Side-chain substitutions in a minibinder against an Acinetobacter Arc-like DNA binding domain-containing protein

The binder covers a largely hydrophobic surface in the C-terminal half of this Acinetobacter Arc-like DNA binding domain-containing protein, made of helices and their adjoining loops. Everything said here about binding is deduced from computed structures, with no experimental measurement behind it.

Target sequence: MGKHLGVAYNLRLPPELKDKIAESAKELNRSMNADIVARLEQSFAIEEANKEGRFIATADSQAILTNSLNNVLSKLISNLLDEGVDPKALAKASEAMSKKSDES

Starting binder sequence: SSSDKEKSNEKIRAVIAVLEGLIELLRNLIDQLKDDREEAAKDDDDEEAEAQMRTISNIIKTIESNIERFEVFIEFLIEEVKENEDD

The surface begins at a target loop bearing Arg54 and Phe55, follows a helix through Leu69, Leu73, Leu76 and Leu80, turns past Glu83, Val85 and Asp86, and continues along the helix carrying Ala93 and Met97. The binder, 87 residues long, lays two helices against it. Each mutant is built from and compared with the template, the best design up to that point.

1. Changing glutamine 32 to tryptophan and glutamine 52 to lysine is predicted to destabilize the complex severely. In the template, binder Gln32 in helix 1 grazes the target loop from Gly53 to Phe55, while Gln52 in helix 2 hydrogen bonds to the backbone of target Ala57. The mutant cannot be placed reliably, so crowding by tryptophan and loss of that bond are both only possibilities.

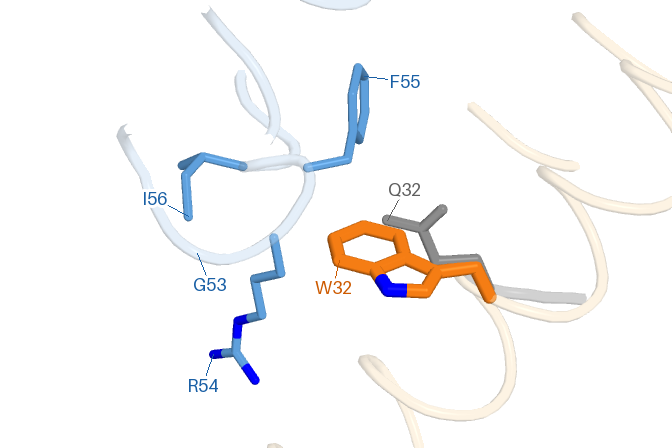
Glutamine 32 to tryptophan near target Gly53, Arg54 and Phe55, with the old side chain gray, the new one orange and target residues blue. In every panel, a dashed line is a polar contact in that particular model; the text follows the consensus of the predictions, so the two can differ.

2. With leucine 26 to lysine and phenylalanine 76 to tyrosine, the prediction is a large destabilization. Binder Leu26 in helix 1 normally rests against target Leu69, and Phe76 in helix 2 covers target Lys92, Ala93 and Ala96. Both substitutions bring polar groups to nonpolar contacts, a plausible cost, though the mutant's position is too uncertain to confirm it.

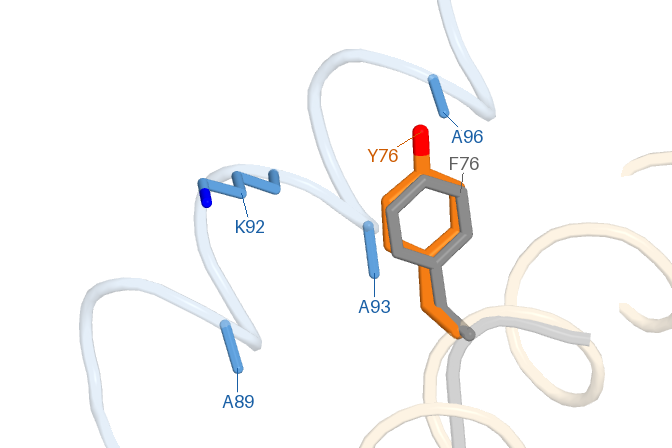
Phenylalanine 76 to tyrosine, overlaid on the template's pose, with target Lys92, Ala93 and Ala96.

3. Threonine 55 to glutamine, together with phenylalanine 73 to arginine, is predicted to destabilize the complex greatly. On helix 2, binder Thr55 meets target Ala57 and Thr58, and Phe73 occupies a pocket of target Leu73, Ile77, Leu90, Ala93 and Met97. No dependable binding arrangement emerges. Burying arginine's charge there would be expensive, but the other substitution may also contribute.

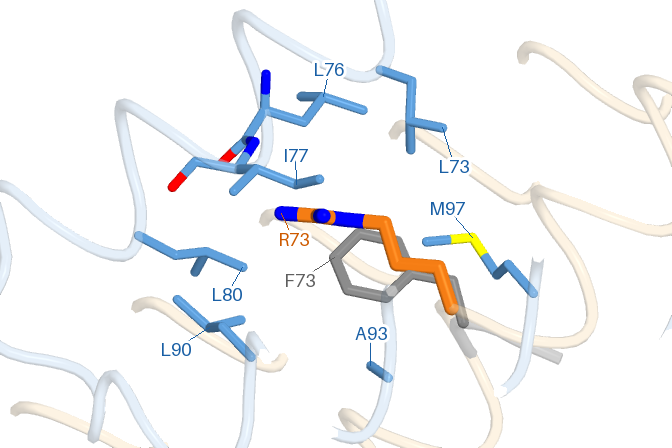
Phenylalanine 73 to arginine, overlaid on the template's pose, among target Leu73, Ile77, Leu90, Ala93 and Met97.

4. On its own, phenylalanine 73 to tyrosine is predicted to destabilize the complex. The ring keeps its contacts with target Leu73, Ile77, Ala93 and Met97 but loses Leu90. Since only a hydroxyl is added, the pocket appears poorly suited to a polar tip, even on a ring of the same shape.

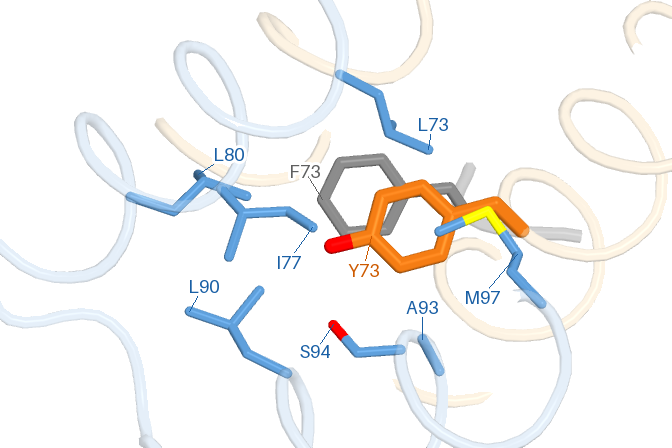
Tyrosine replacing phenylalanine 73 among target Leu73, Ile77, Leu90, Ala93 and Met97.

5. Glutamate 80 to alanine leaves predicted stability essentially unchanged. Binder Glu80, late in helix 2, only brushes target Asp86 and Ala89, and alanine makes no lasting contact. Elsewhere, binder Gln32 settles against target Arg54 and Phe55. The glutamate seems to contribute little, and the template is kept.

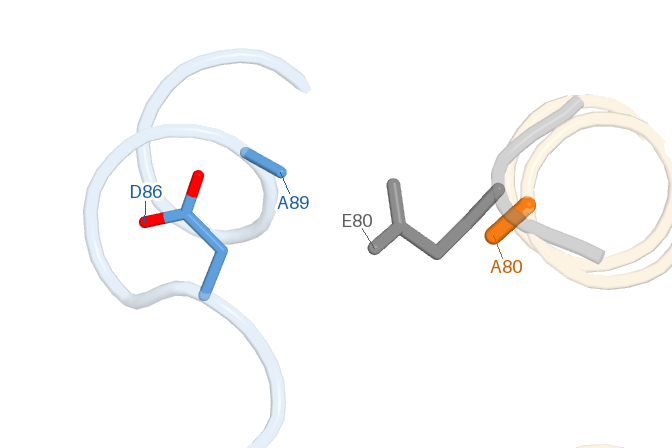
Glutamate 80 to alanine, beside target Asp86 and Ala89.

6. A mutant combining glutamine 32 to leucine with phenylalanine 76 to isoleucine is predicted to destabilize the complex. Leucine removes a polar group beside the target's Phe55 loop, and branched isoleucine lacks the flat face that covers target Ala93 and Ala96. Either could matter, as the mutant has no trustworthy placement.

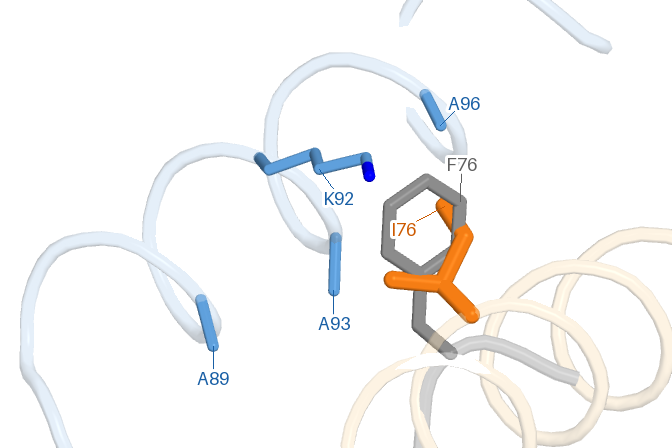
Phenylalanine 76 to isoleucine, with target Lys92, Ala93 and Ala96.

7. Asparagine 58 to threonine and phenylalanine 73 to valine together give a predicted destabilization. Binder Asn58 in helix 2 has only marginal contact with target Gln62, whereas Phe73 fills the pocket. Valine is hydrophobic but probably too short to do the same, although the pairing and an uncertain binding geometry leave this unproven.

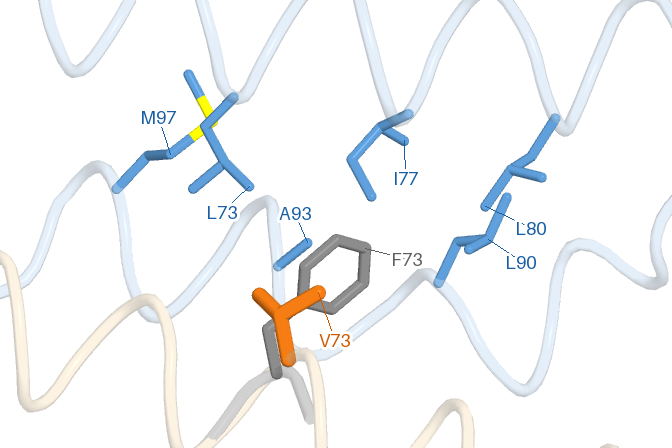
Phenylalanine 73 to valine, surrounded by target Leu73, Ile77, Leu90 and Met97.

8. Glutamate 80 to lysine is predicted to stabilize the complex. Where the glutamate merely skirted target Asp86, lysine lies against it and forms a salt bridge. Because alanine here made no difference, the gain likely comes from the new attraction more than from removing the acid. This mutant becomes the template.

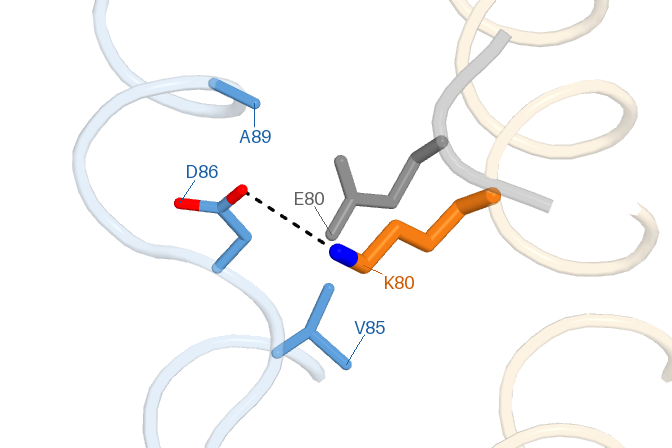
Glutamate 80 to lysine, with target Val85, Asp86 and Ala89.

9. Serine 65 to histidine has no appreciable effect on predicted stability. The serine, in helix 2, lies at the fringe of target Lys100 and Ser101, and histidine finds no consistent partner. Binder Gln32 also loses a hydrogen bond that the template makes to the backbone of target Phe55. The substitution is not retained.

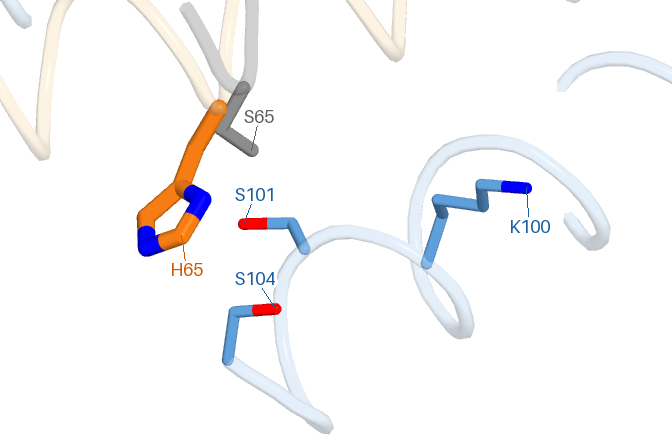
Serine 65 to histidine, near target Lys100 and Ser101.

10. Pairing leucine 22 to glutamate with phenylalanine 76 to tryptophan is predicted to destabilize the complex. Binder Leu22 in helix 1 touches target Leu69, a contact glutamate gives up, while tryptophan meets target Ala93 as phenylalanine did. The binder's Gln32 hydrogen bond and Lys80 salt bridge also disappear. An acid beside a leucine is an unfavorable match, but the larger ring may share responsibility.

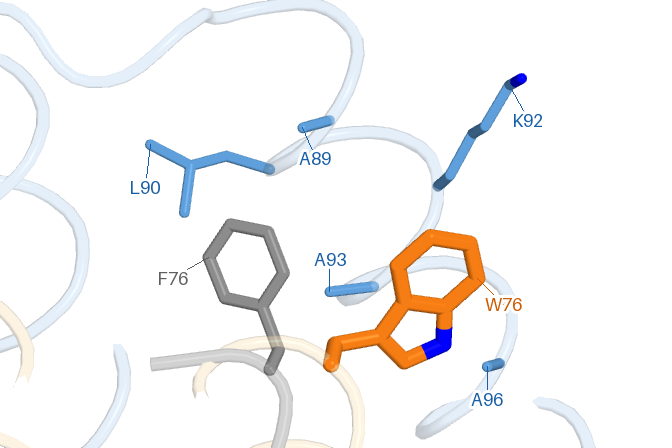
Phenylalanine 76 to tryptophan, with target Ala89, Lys92, Ala93 and Ala96.

11. For leucine 19 to valine with lysine 80 to alanine, the predicted destabilization is large. The shorter valine in helix 1 scarcely reaches target Leu76, and alanine forfeits the salt bridge to target Asp86. Binder Phe73 also parts from target Leu90. Since alanine 80 was tolerated in the starting design, poorer hydrophobic packing probably adds to the cost of losing lysine.

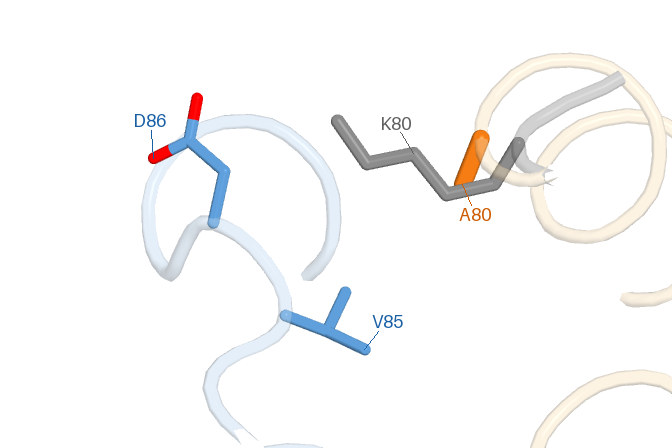
Lysine 80 to alanine, next to target Val85 and Asp86.

12. Leucine 29 to serine and leucine 33 to phenylalanine are predicted to destabilize the complex sharply. Both leucines, a turn apart in helix 1, press against target Phe55. Serine offers little nonpolar surface and phenylalanine needs more room, so either might spoil the fit, but the model gives no credible arrangement to inspect.

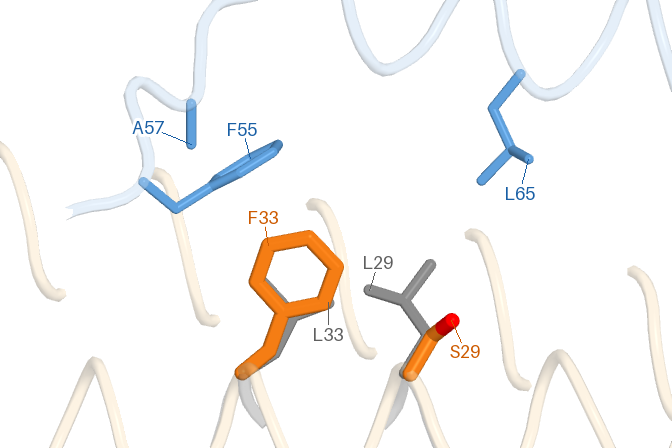
Leucine 29 to serine and leucine 33 to phenylalanine, with target Phe55, Ala57 and Leu65.

13. Introducing lysine 11 to tryptophan and aspartate 36 to glutamine, both in helix 1, is predicted to cause a major destabilization. Tryptophan preserves the contact with target Glu83 and adds a hydrogen bond to it. Glutamine exchanges the salt bridge with target Arg54 for a hydrogen bond to the Phe55 backbone, and binder Gln32 gains contacts with target Gly53 and Phe55. These additions evidently do not compensate, perhaps because the lost charge pair matters more or the tryptophan is too bulky.

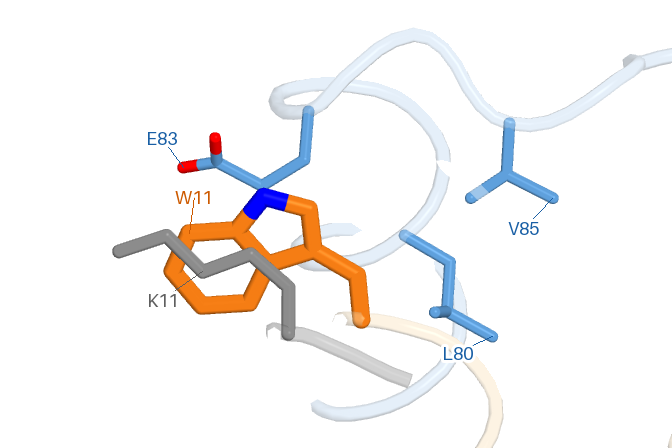
Lysine 11 to tryptophan, with target Leu80, Glu83 and Val85.

14. Phenylalanine 76 to leucine plus leucine 77 to arginine is predicted to destabilize the complex strongly. The new leucine leaves target Ala93 and only skims Leu80, while arginine lies along Leu80 and forms a salt bridge with target Glu83. Binder Arg69 and Phe70 gain contacts, but Lys11, Ile12 and Val15 separate from target Glu83, Val85 and Leu76, respectively. The new salt bridge seems to come at the expense of helix 1 packing.

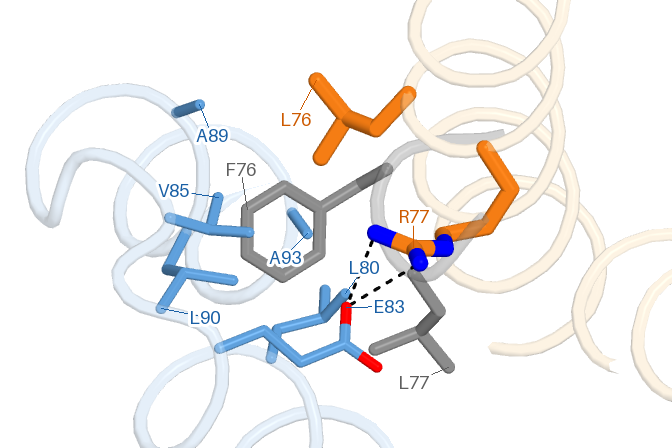
Phenylalanine 76 to leucine and leucine 77 to arginine, with target Leu80, Glu83 and Ala93.

15. Together, serine 8 to alanine and lysine 11 to alanine are predicted to stabilize the complex. Binder Ala8 lightly touches target Glu83 as well as Val85, and Ala11 maintains the contact with Glu83. Such small differences do not explain the gain, which may reflect alanine's preference for helices near the start of helix 1. Both substitutions pass into the template.

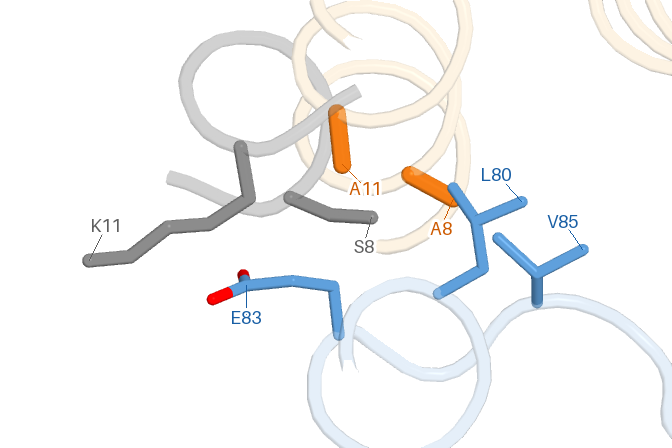
Serine 8 to alanine and lysine 11 to alanine, with target Leu80, Glu83 and Val85.

16. Destabilization is predicted for lysine 7 to arginine with alanine 11 to aspartate. Neither residue at binder position 7 engages the target consistently. Aspartate still touches target Glu83 but brings a negative charge close to it, making repulsion the likelier cause.

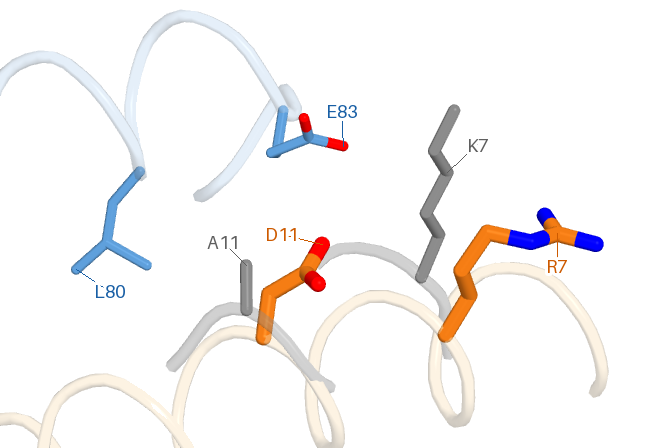
Lysine 7 to arginine and alanine 11 to aspartate, with target Leu80 and Glu83.

17. Asparagine 28 to lysine and glutamate 47 to proline are predicted to be about neutral for the complex. These positions, in helices 1 and 2 respectively, have no persistent contact with the target before or after, which may be why even proline is tolerated. The template stands.

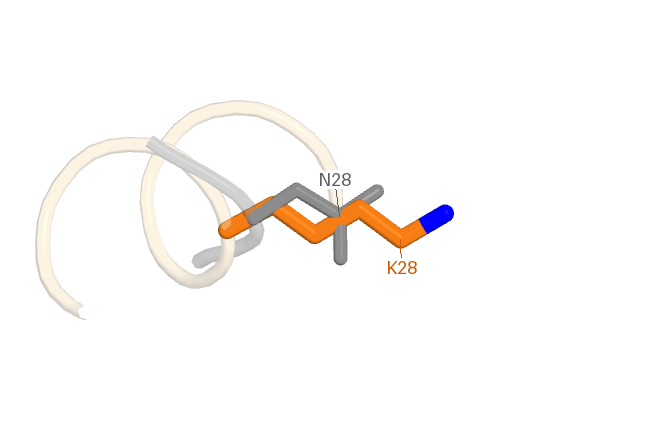
Asparagine 28 to lysine, with no target residue near enough to be drawn.

18. Glutamate 68 to isoleucine, combined with phenylalanine 70 to methionine, is predicted to destabilize the complex. Isoleucine retains the glutamate's contact with target Lys100, though without the complementary charge. Binder Phe70 in helix 2 spans target Leu69 and Leu73, whereas methionine only just reaches Leu73, and binder Phe73 loses target Leu90. Reduced coverage of the leucines is a reasonable explanation, but it is not isolated.

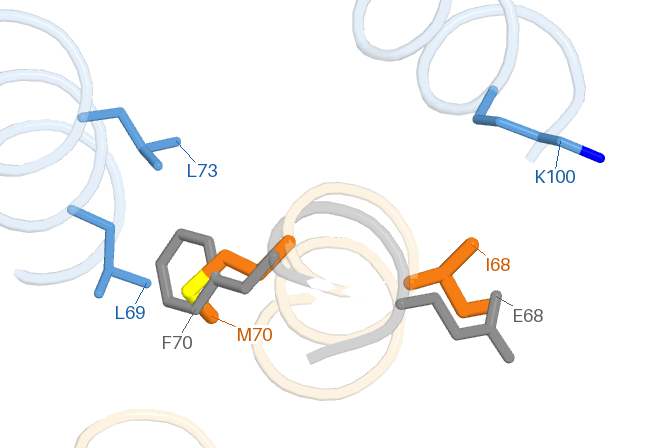
Glutamate 68 to isoleucine and phenylalanine 70 to methionine, with target Leu69, Leu73 and Lys100.

19. Asparagine 66 to phenylalanine with lysine 80 to glutamate is predicted to stabilize the complex. The ring in helix 2 extends the asparagine's contact with target Leu69 to Thr66 and Asn70. Meanwhile, glutamate replaces the salt bridge to target Asp86 with a close like charge, and binder Arg69 loses its hydrogen bond to target Asn70. Because lysine earlier outperformed glutamate, the ring is the probable source of the gain, though it is not tested alone. Both substitutions are carried forward.

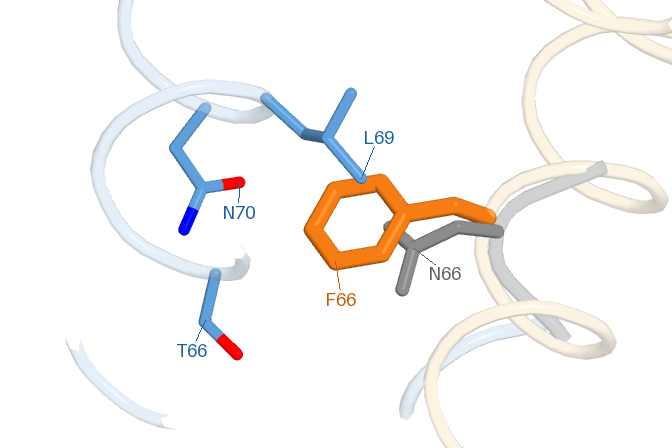
Asparagine 66 to phenylalanine, with target Thr66, Leu69 and Asn70.

The best design overall is mutant 19: SSSDKEKANEAIRAVIAVLEGLIELLRNLIDQLKDDREEAAKDDDDEEAEAQMRTISNIIKTIESFIERFEVFIEFLIEEVKENEDD

It differs from the start by Ala8, Ala11 and Phe66, with position 80 back to glutamate. Its complex is predicted to be far more stable than the starting one, and its interface is modelled with confidence.

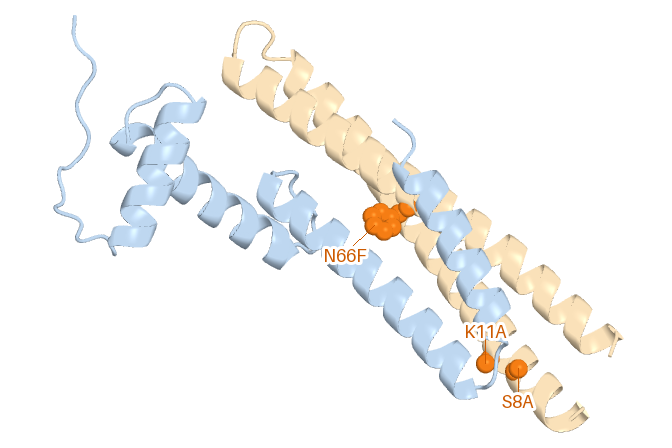
The final complex, with the target pale blue, the binder pale orange and side chains that differ from the start as orange spheres.

The predictions favor a binder that covers this target's hydrophobic surface closely. The clearest preference is for phenylalanine at binder position 73, in the pocket around target Ile77, Leu90 and Met97. Evidence from paired substitutions also supports phenylalanines at 66 and 70 along target Leu69 and at 76 over target Ala93, with leucines at 19 against target Leu76, at 22 and 26 near target Leu69, and at 29 and 33 against target Phe55.

At the edges, they favor alanines at binder positions 8 and 11, and are consistent with keeping Asp36 opposite target Arg54 and Gln52 beside the target's Ala57 backbone. Lysine at 80 is preferred opposite target Asp86, although its combination with Phe66 is untested. The changes to avoid, by these predictions, are polar or charged groups in the hydrophobic contacts, smaller side chains at those sites, an acid facing target Glu83, and new polar bonds gained at the cost of existing packing.